Mutating a minibinder against a Toprim domain protein

The target was a Toprim domain protein from Alicyclobacillus: MRTPATSRKVIIVEGKTDRSRILKVLREEVEVVCTKGTLSYEQVENEIVPLQQDEVYILVDADSAGNRLRKQLKRELPNAVDLYTRKSYREVARTPLEHLAKILSDAHFAIDESLLQTGPWKGEHIAR

The starting binder was: MTEEEREREADVLYARVDALGERTSEEAVYAREIQIQGMQDDDSVSIAELEAAVDEFEREVNQ

Structure prediction before any mutation:
């Protein structure tokens, strides 16, 4: 099965600090949408449902609130791809840039390659 | 089991994974934890199955 690799990519995060951190790592144009906590009915209708035609990735905090949000999002976006950070960092905003780079690189985003050559990854990068 | 109980039980398992990570590579810990988080999100996967995955990781680390 092939999905359109060139469709618009969207990453959903919880807040603006998460968005800011992700944007430091990304080296391609990606729409990063913030939910800002619990989704209201209006947010689902106006902001989430329109994403059903996009290539959506969910990257939320590794805690119970994040888990509930992910499930809520997946009900509306069943084809969305789940991205996970390590539980020890809990928050996307507190996850080291090197780890975020690995997560996003494994999901085939263009990232700052220098981040894969420092810290725990020792320059590992998955070629396409 | 309730969602809260499942999360509490899973948190114990993540603590085990983190501790095992002290004795292996960051890449190994990362890969295993991501697997376990995906399993936790699958409602058809039991806590016993999560624990088995952690037990398997422990055997790998101890070899």
């Amino acid at each position: 099965m092939r999905t359109p690799a060139t469709s618009r990519k969207v990453i959903i995060v919880e807040g603006k600090t998460d968005r800011s951190r992700i944007l430091k790592v990304l080296r391609e144009e990606v729409e990063v949408v913030c939910t800002k906590g619990t989704l209201s009915y209006e947010q689902v209708e106006n902001e989430i449902v329109p994403l059903q035609q996009d290539e959506v990735y969910i990257l939320v905090d590794a805690d119970s609130a994040g888990n509930r949000l992910r499930k809520q999002l997946k009900r509306e976006l069943p084809n969305a791809v789940d991205l996970y950070t390590r539980k020890s960092y809990r928050e996307v905003a507190r996850t080291p840039l090197e780890h975020l780079a690995k997560i996003l690189s494994d999901a085939h985003f263009a990232i700052d390659e220098s981040l894969l050559q420092t810290g725990p990854w020792k320059g590992e990068h998955i070629a396409r | 089991m309730t969602e809260e109980e499942r999360e509490r039980e899973a948190d114990v398992l993540y603590a085990r994974v983190d501790a095992l990570g002290e004795r292996t590579s960051e890449e190994a810990v990362y890969a295993r934890e991501i697997q376990i988080q995906g399993m936790q999100d699958d409602d058809s996967v039991s806590i016993a199955e999560l624990e088995a995955a952690v037990d398997e990781f422990e055997r790998e680390v101890n070899q």

All structures were predictions, and effects on binding were computed from them rather than measured.

The first mutant changed E to Q at position 26, in the binder's second helix, where E26 formed a salt bridge with target R86 and rested against P120. It ranked lower than the starting design, which remained the baseline. Q26 could not be placed reliably, but glutamine is similar in size, so the lost charge was the likely cause.

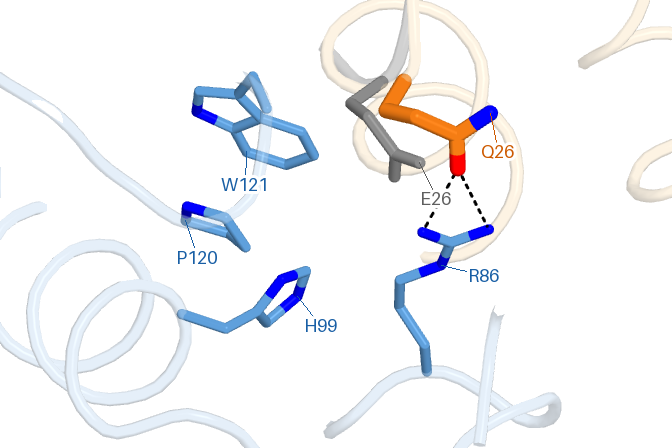
E to Q at position 26, with the old side chain gray, the new one orange, and target R86, H99, P120 and W121 blue. The close-ups each come from a single predicted structure, whose polar contacts are dashed; the text goes by what most predictions agree on, which may be fewer bonds.

Further along that helix came E to S at position 33. E33 lay against target R86 and K87, salt-bridging the first and hydrogen-bonding to the backbone of the second. The modelled interaction got much weaker. No dependable pose emerged; serine was probably too short to replace those contacts.

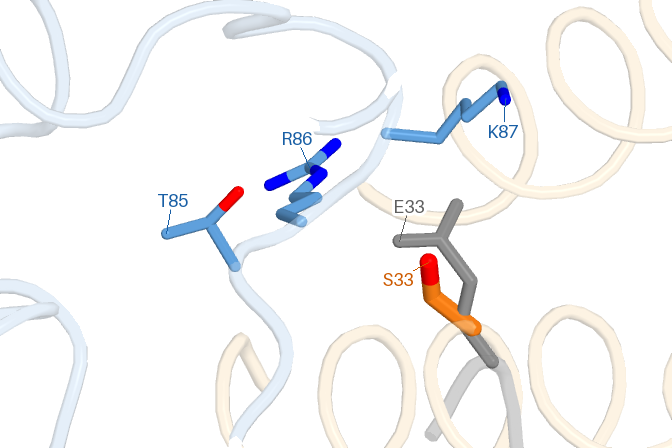
E to S at position 33, beside target T85, R86 and K87.

Q to M at position 37 replaced a side chain that touched target Y84 and K87 and hydrogen-bonded to the T85 backbone. This mutant scored below the baseline. Its placement was uncertain, but methionine lacks the amide that made that bond.

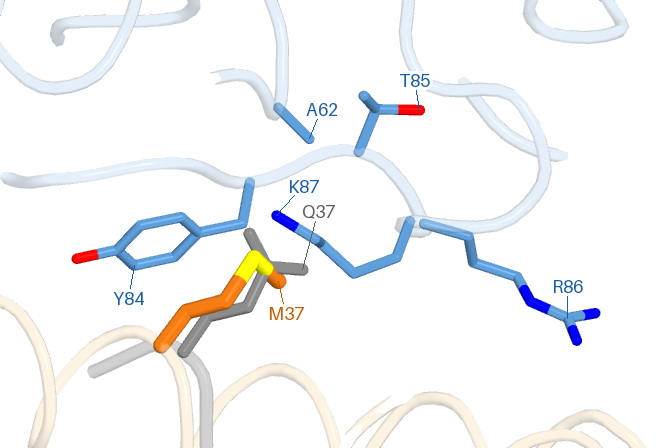
Q to M at position 37, near target Y84, T85 and K87.

In a binder loop, D to N at position 43 altered the salt-bridge partner of target K71. The mutation was predicted to diminish binding sharply. The model settled on no clear pose, though asparagine's similar shape suggested that charge mattered.

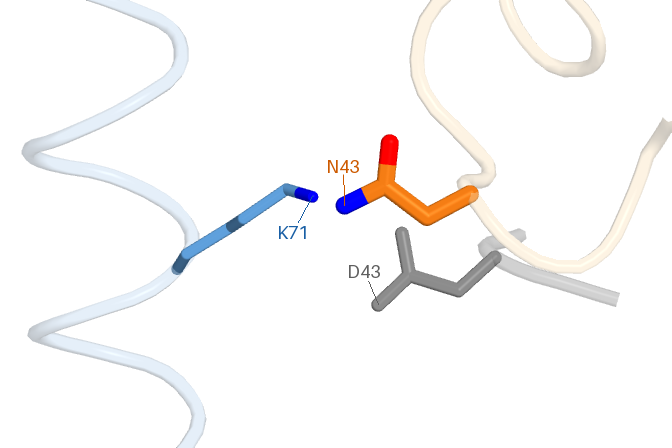
D to N at position 43, overlaid on the earlier pose beside target K71.

Q to A at position 37 returned to the glutamine contacting target Y84, T85 and K87. It ranked far lower. With no trustworthy structure, one plausible reading was that alanine gave up both the hydrogen bond and the bulk that methionine had kept.

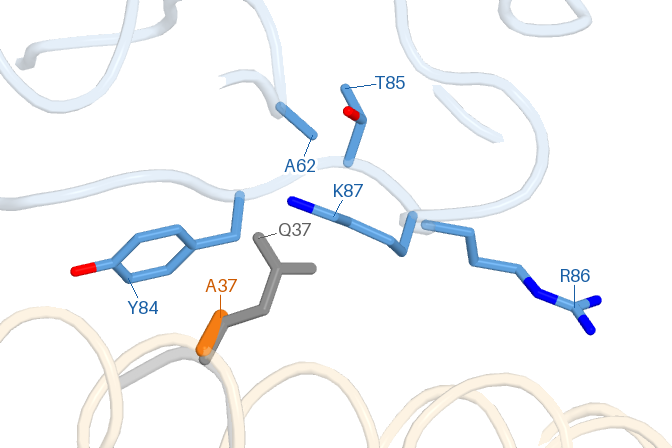
Q to A at position 37, near target Y84, T85 and K87.

D to S at position 43 again replaced the aspartate paired with target K71. The mutant scored far below the baseline and had no reliable pose. Two neutral polar replacements now pointed to a need for negative charge here.

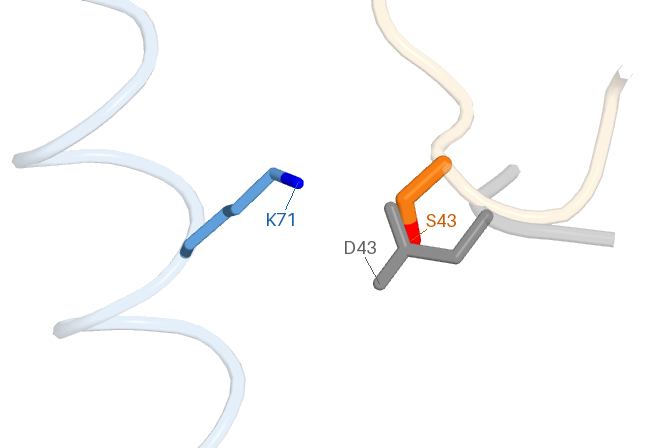
D to S at position 43, overlaid on the earlier pose beside target K71.

In the binder's first helix, E to F at position 3 replaced another salt-bridge partner of target K71. This was predicted to boost binding greatly, and the mutant became the baseline. F3 nestled against target S64, N67, R68 and K71, while binder E4 gained a salt bridge to target R68 and binder E7 settled against N67. Broader packing, helped by these neighbouring contacts, probably outweighed the lost charge pair.

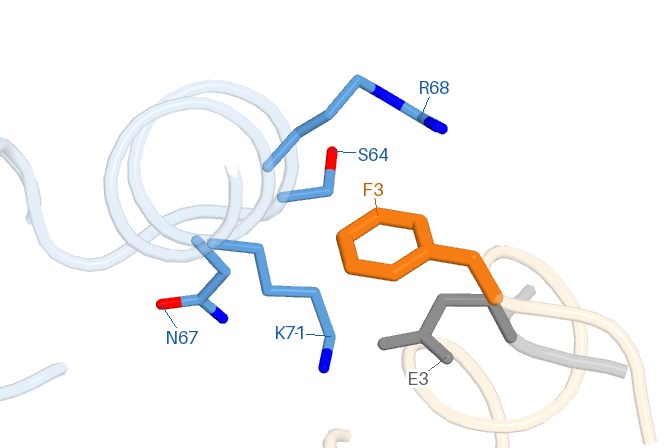
E to F at position 3, among target S64, N67, R68 and K71.

With F3 carried forward, Y to F at position 30 changed a ring that lay against target K102, I103 and W121 and hydrogen-bonded to D106. The modelled interaction became far weaker. F30 could not be positioned with confidence; since only the hydroxyl was removed, its polar bonding probably mattered.

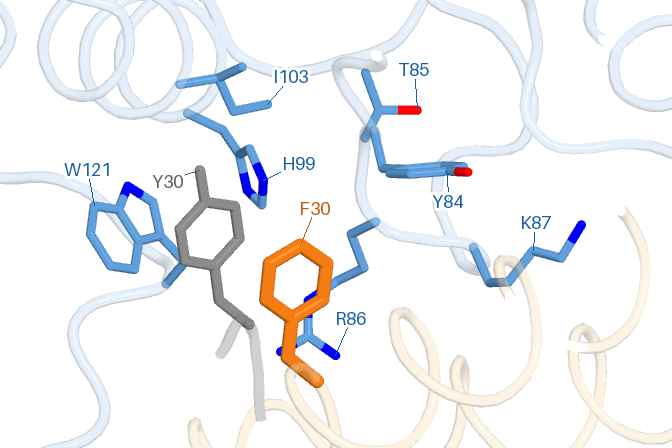
Y to F at position 30, near target H99, I103 and W121.

Next was D to Q at position 41, in the second helix. D41 salt-bridged target R70, touched and hydrogen-bonded to Y84, and sat near the like-charged D82. The mutant ranked far lower. Its geometry was unresolved, but losing the R70 pairing presumably cost more than easing the repulsion gained.

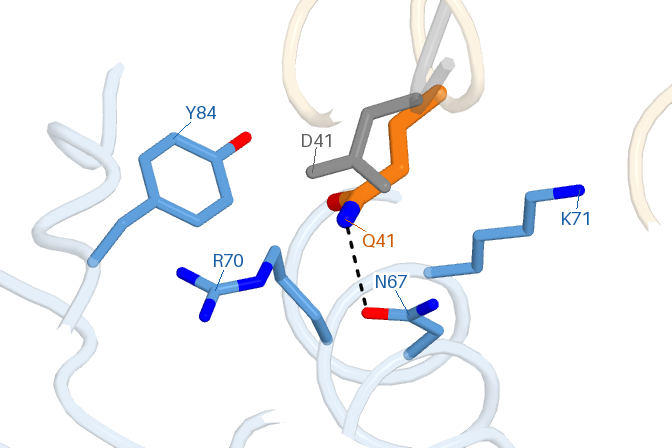
D to Q at position 41, near target R70, K71 and Y84.

E to Q at position 7 neutralized a residue that leaned on target S64 and N67 and hydrogen-bonded to the latter. It scored below the baseline. Q7 kept the hydrogen bond and the S64 contact but no longer packed against N67, so a looser fit or the missing charge may have been responsible.

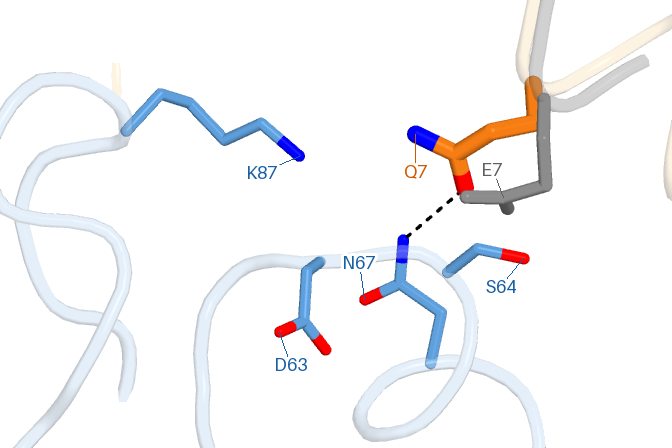
E to Q at position 7, beside target S64 and N67.

Y to Q at position 14 exchanged a first-helix ring resting on target K87. Predicted binding was greatly diminished. No pose was dependable, but glutamine probably offered the lysine's hydrocarbon stem a poorer surface than the aromatic ring had.

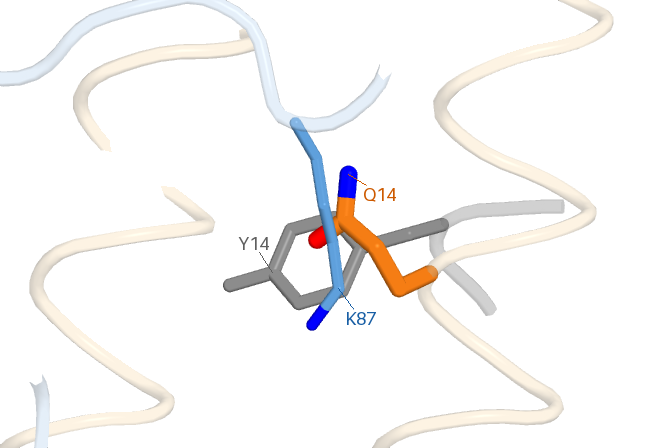
Y to Q at position 14, beside target K87.

I to A at position 34 shortened a second-helix side chain pressed against target Y84. The mutant ranked higher and became the baseline, now carrying F3 and A34. A34 only grazed Y84, while binder E27 gained a salt bridge to target K102. The smaller residue may have let the helix settle more favorably.

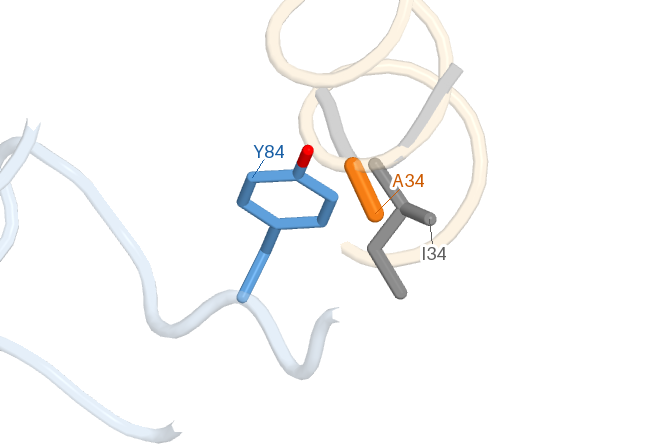
I to A at position 34, beside target Y84.

One helical turn away, G to A at position 38 added a methyl group where glycine had scarcely reached target Y84. The ranking was about the same, and the baseline stayed. A38 did pack against Y84, apparently to little effect.

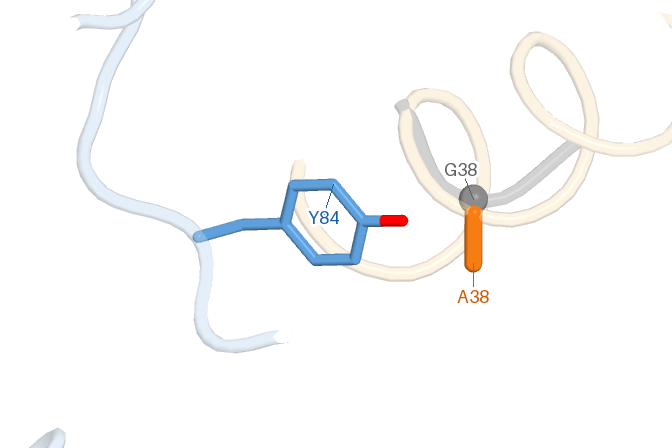
G to A at position 38, beside target Y84.

E to A at position 27 removed the glutamate newly paired with target K102. This mutant scored about level with the baseline and was not kept. A27 merely brushed target W121 and E124. The salt bridge therefore seemed dispensable, and an unlikely explanation for the gain from A34.

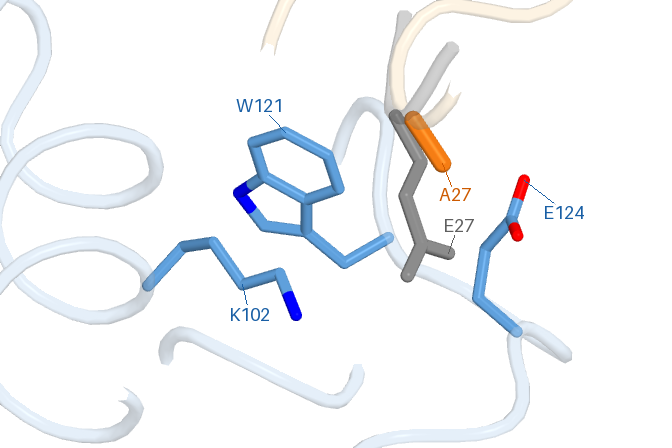
E to A at position 27, near target K102, W121 and E124.

Back in the first helix, D to Y at position 18 replaced an aspartate salt-bridged to target R86. The modelled interaction got much weaker. Y18 lay against target R86, K87 and S88 and hydrogen-bonded to the backbones of the latter two, but binder V29 lost contact with R86 and binder E27 lost its bridge to K102. The new contacts apparently could not make up for the missing charge and disturbed packing around R86.

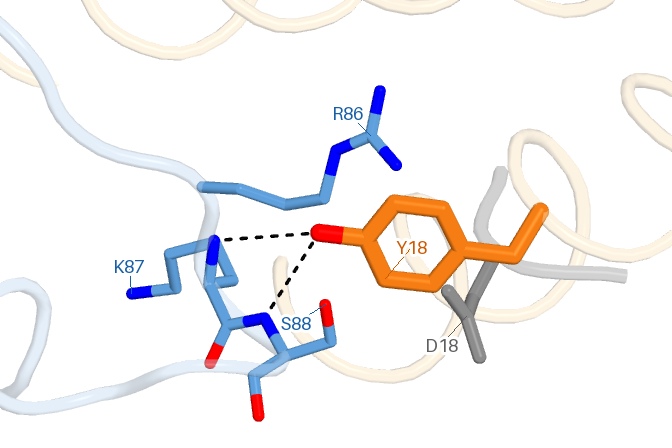
D to Y at position 18, beside target R86, K87 and S88.

D to W at position 41 revisited the aspartate that engaged target R70 and Y84. It ranked far lower than the baseline. W41 touched target R70, K71 and K74 and still hydrogen-bonded to Y84. Binder Y30 gained a hydrogen bond to the target's Y84 backbone, while binder F3 lost contact with K71. As with glutamine, the absent salt bridge was the likely problem.

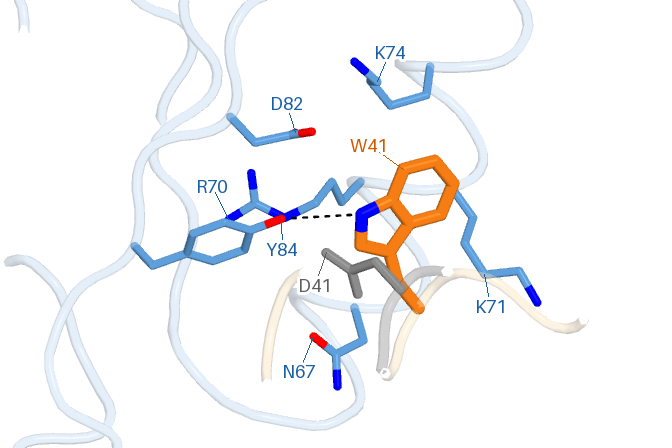
D to W at position 41, among target R70, K71, K74 and Y84.

G to W at position 38 put a large ring where glycine had only skimmed target Y84. Predicted binding was essentially unchanged, so glycine stayed. W38 rested on Y84 as alanine had, suggesting a site with room to spare but little reward for filling it.

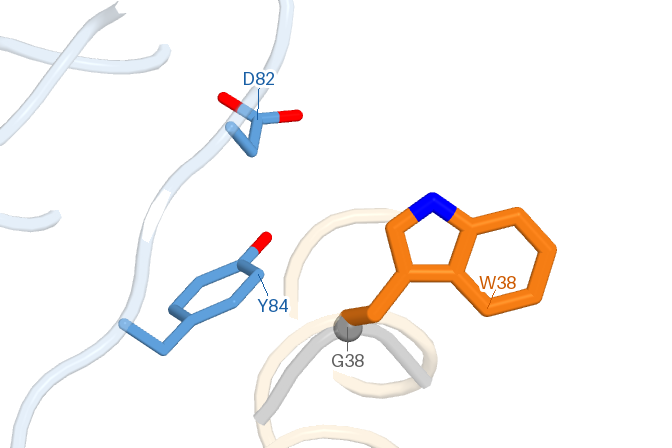
G to W at position 38, near target D82 and Y84.

Q to K at position 63 changed the binder's terminal residue, which had no consistent contact with the target. The mutant ranked about the same and was not adopted. Binder K63 found no lasting partner either, probably because it lay away from the interface.

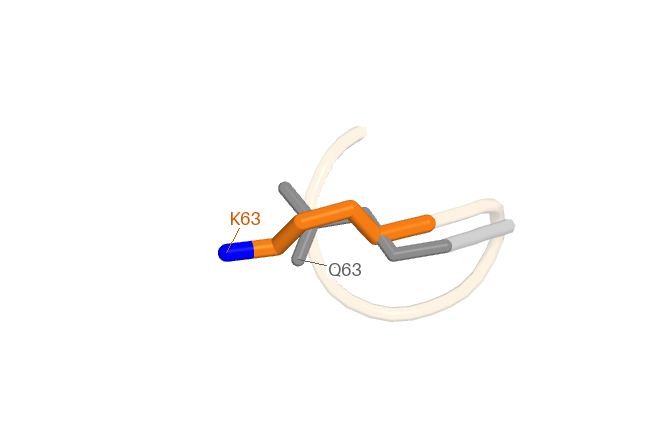
Q to K at position 63, with no target residue close enough to be drawn.

The best design combined E to F at position 3 with I to A at position 34. It ranked far higher than the start, with a confidently predicted interface.

Its sequence was: MTFEEREREADVLYARVDALGERTSEEAVYAREAQIQGMQDDDSVSIAELEAAVDEFEREVNQ

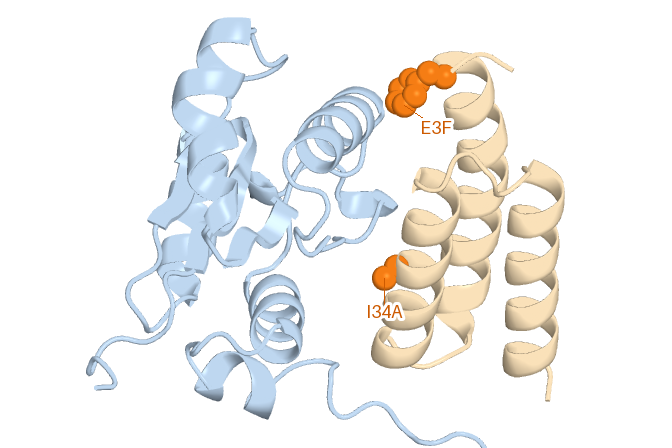
The final complex, with the target pale blue, the binder pale orange and the mutated side chains as orange spheres.

Against this target, the predictions favored acidic side chains at binder positions 18 and 33 facing target R86, at 41 facing R70, and at 43 facing K71. Glutamate was also preferred to glutamine at binder positions 7 and 26, although neither formed a salt bridge in the final model. Aromatic rings were favored at three binder sites: phenylalanine at 3 against the target helix spanning S64 to K71, tyrosine at 14 on target K87, and tyrosine, hydroxyl included, at 30 against target K102, I103 and W121. Around target Y84, the preferred binder residues were glutamine at 37, which bonded to the target backbone, and a small alanine at 34. Binder positions 27, 38 and 63 tolerated the mutations tried.

The predictions argued against removing the tyrosines or the Q37 amide, and against neutralizing the key acids, even with large rings that made new contacts. Each salt bridge still needed its own test, since the one at binder position 27 could be spared and the one at position 3 was better traded for aromatic packing.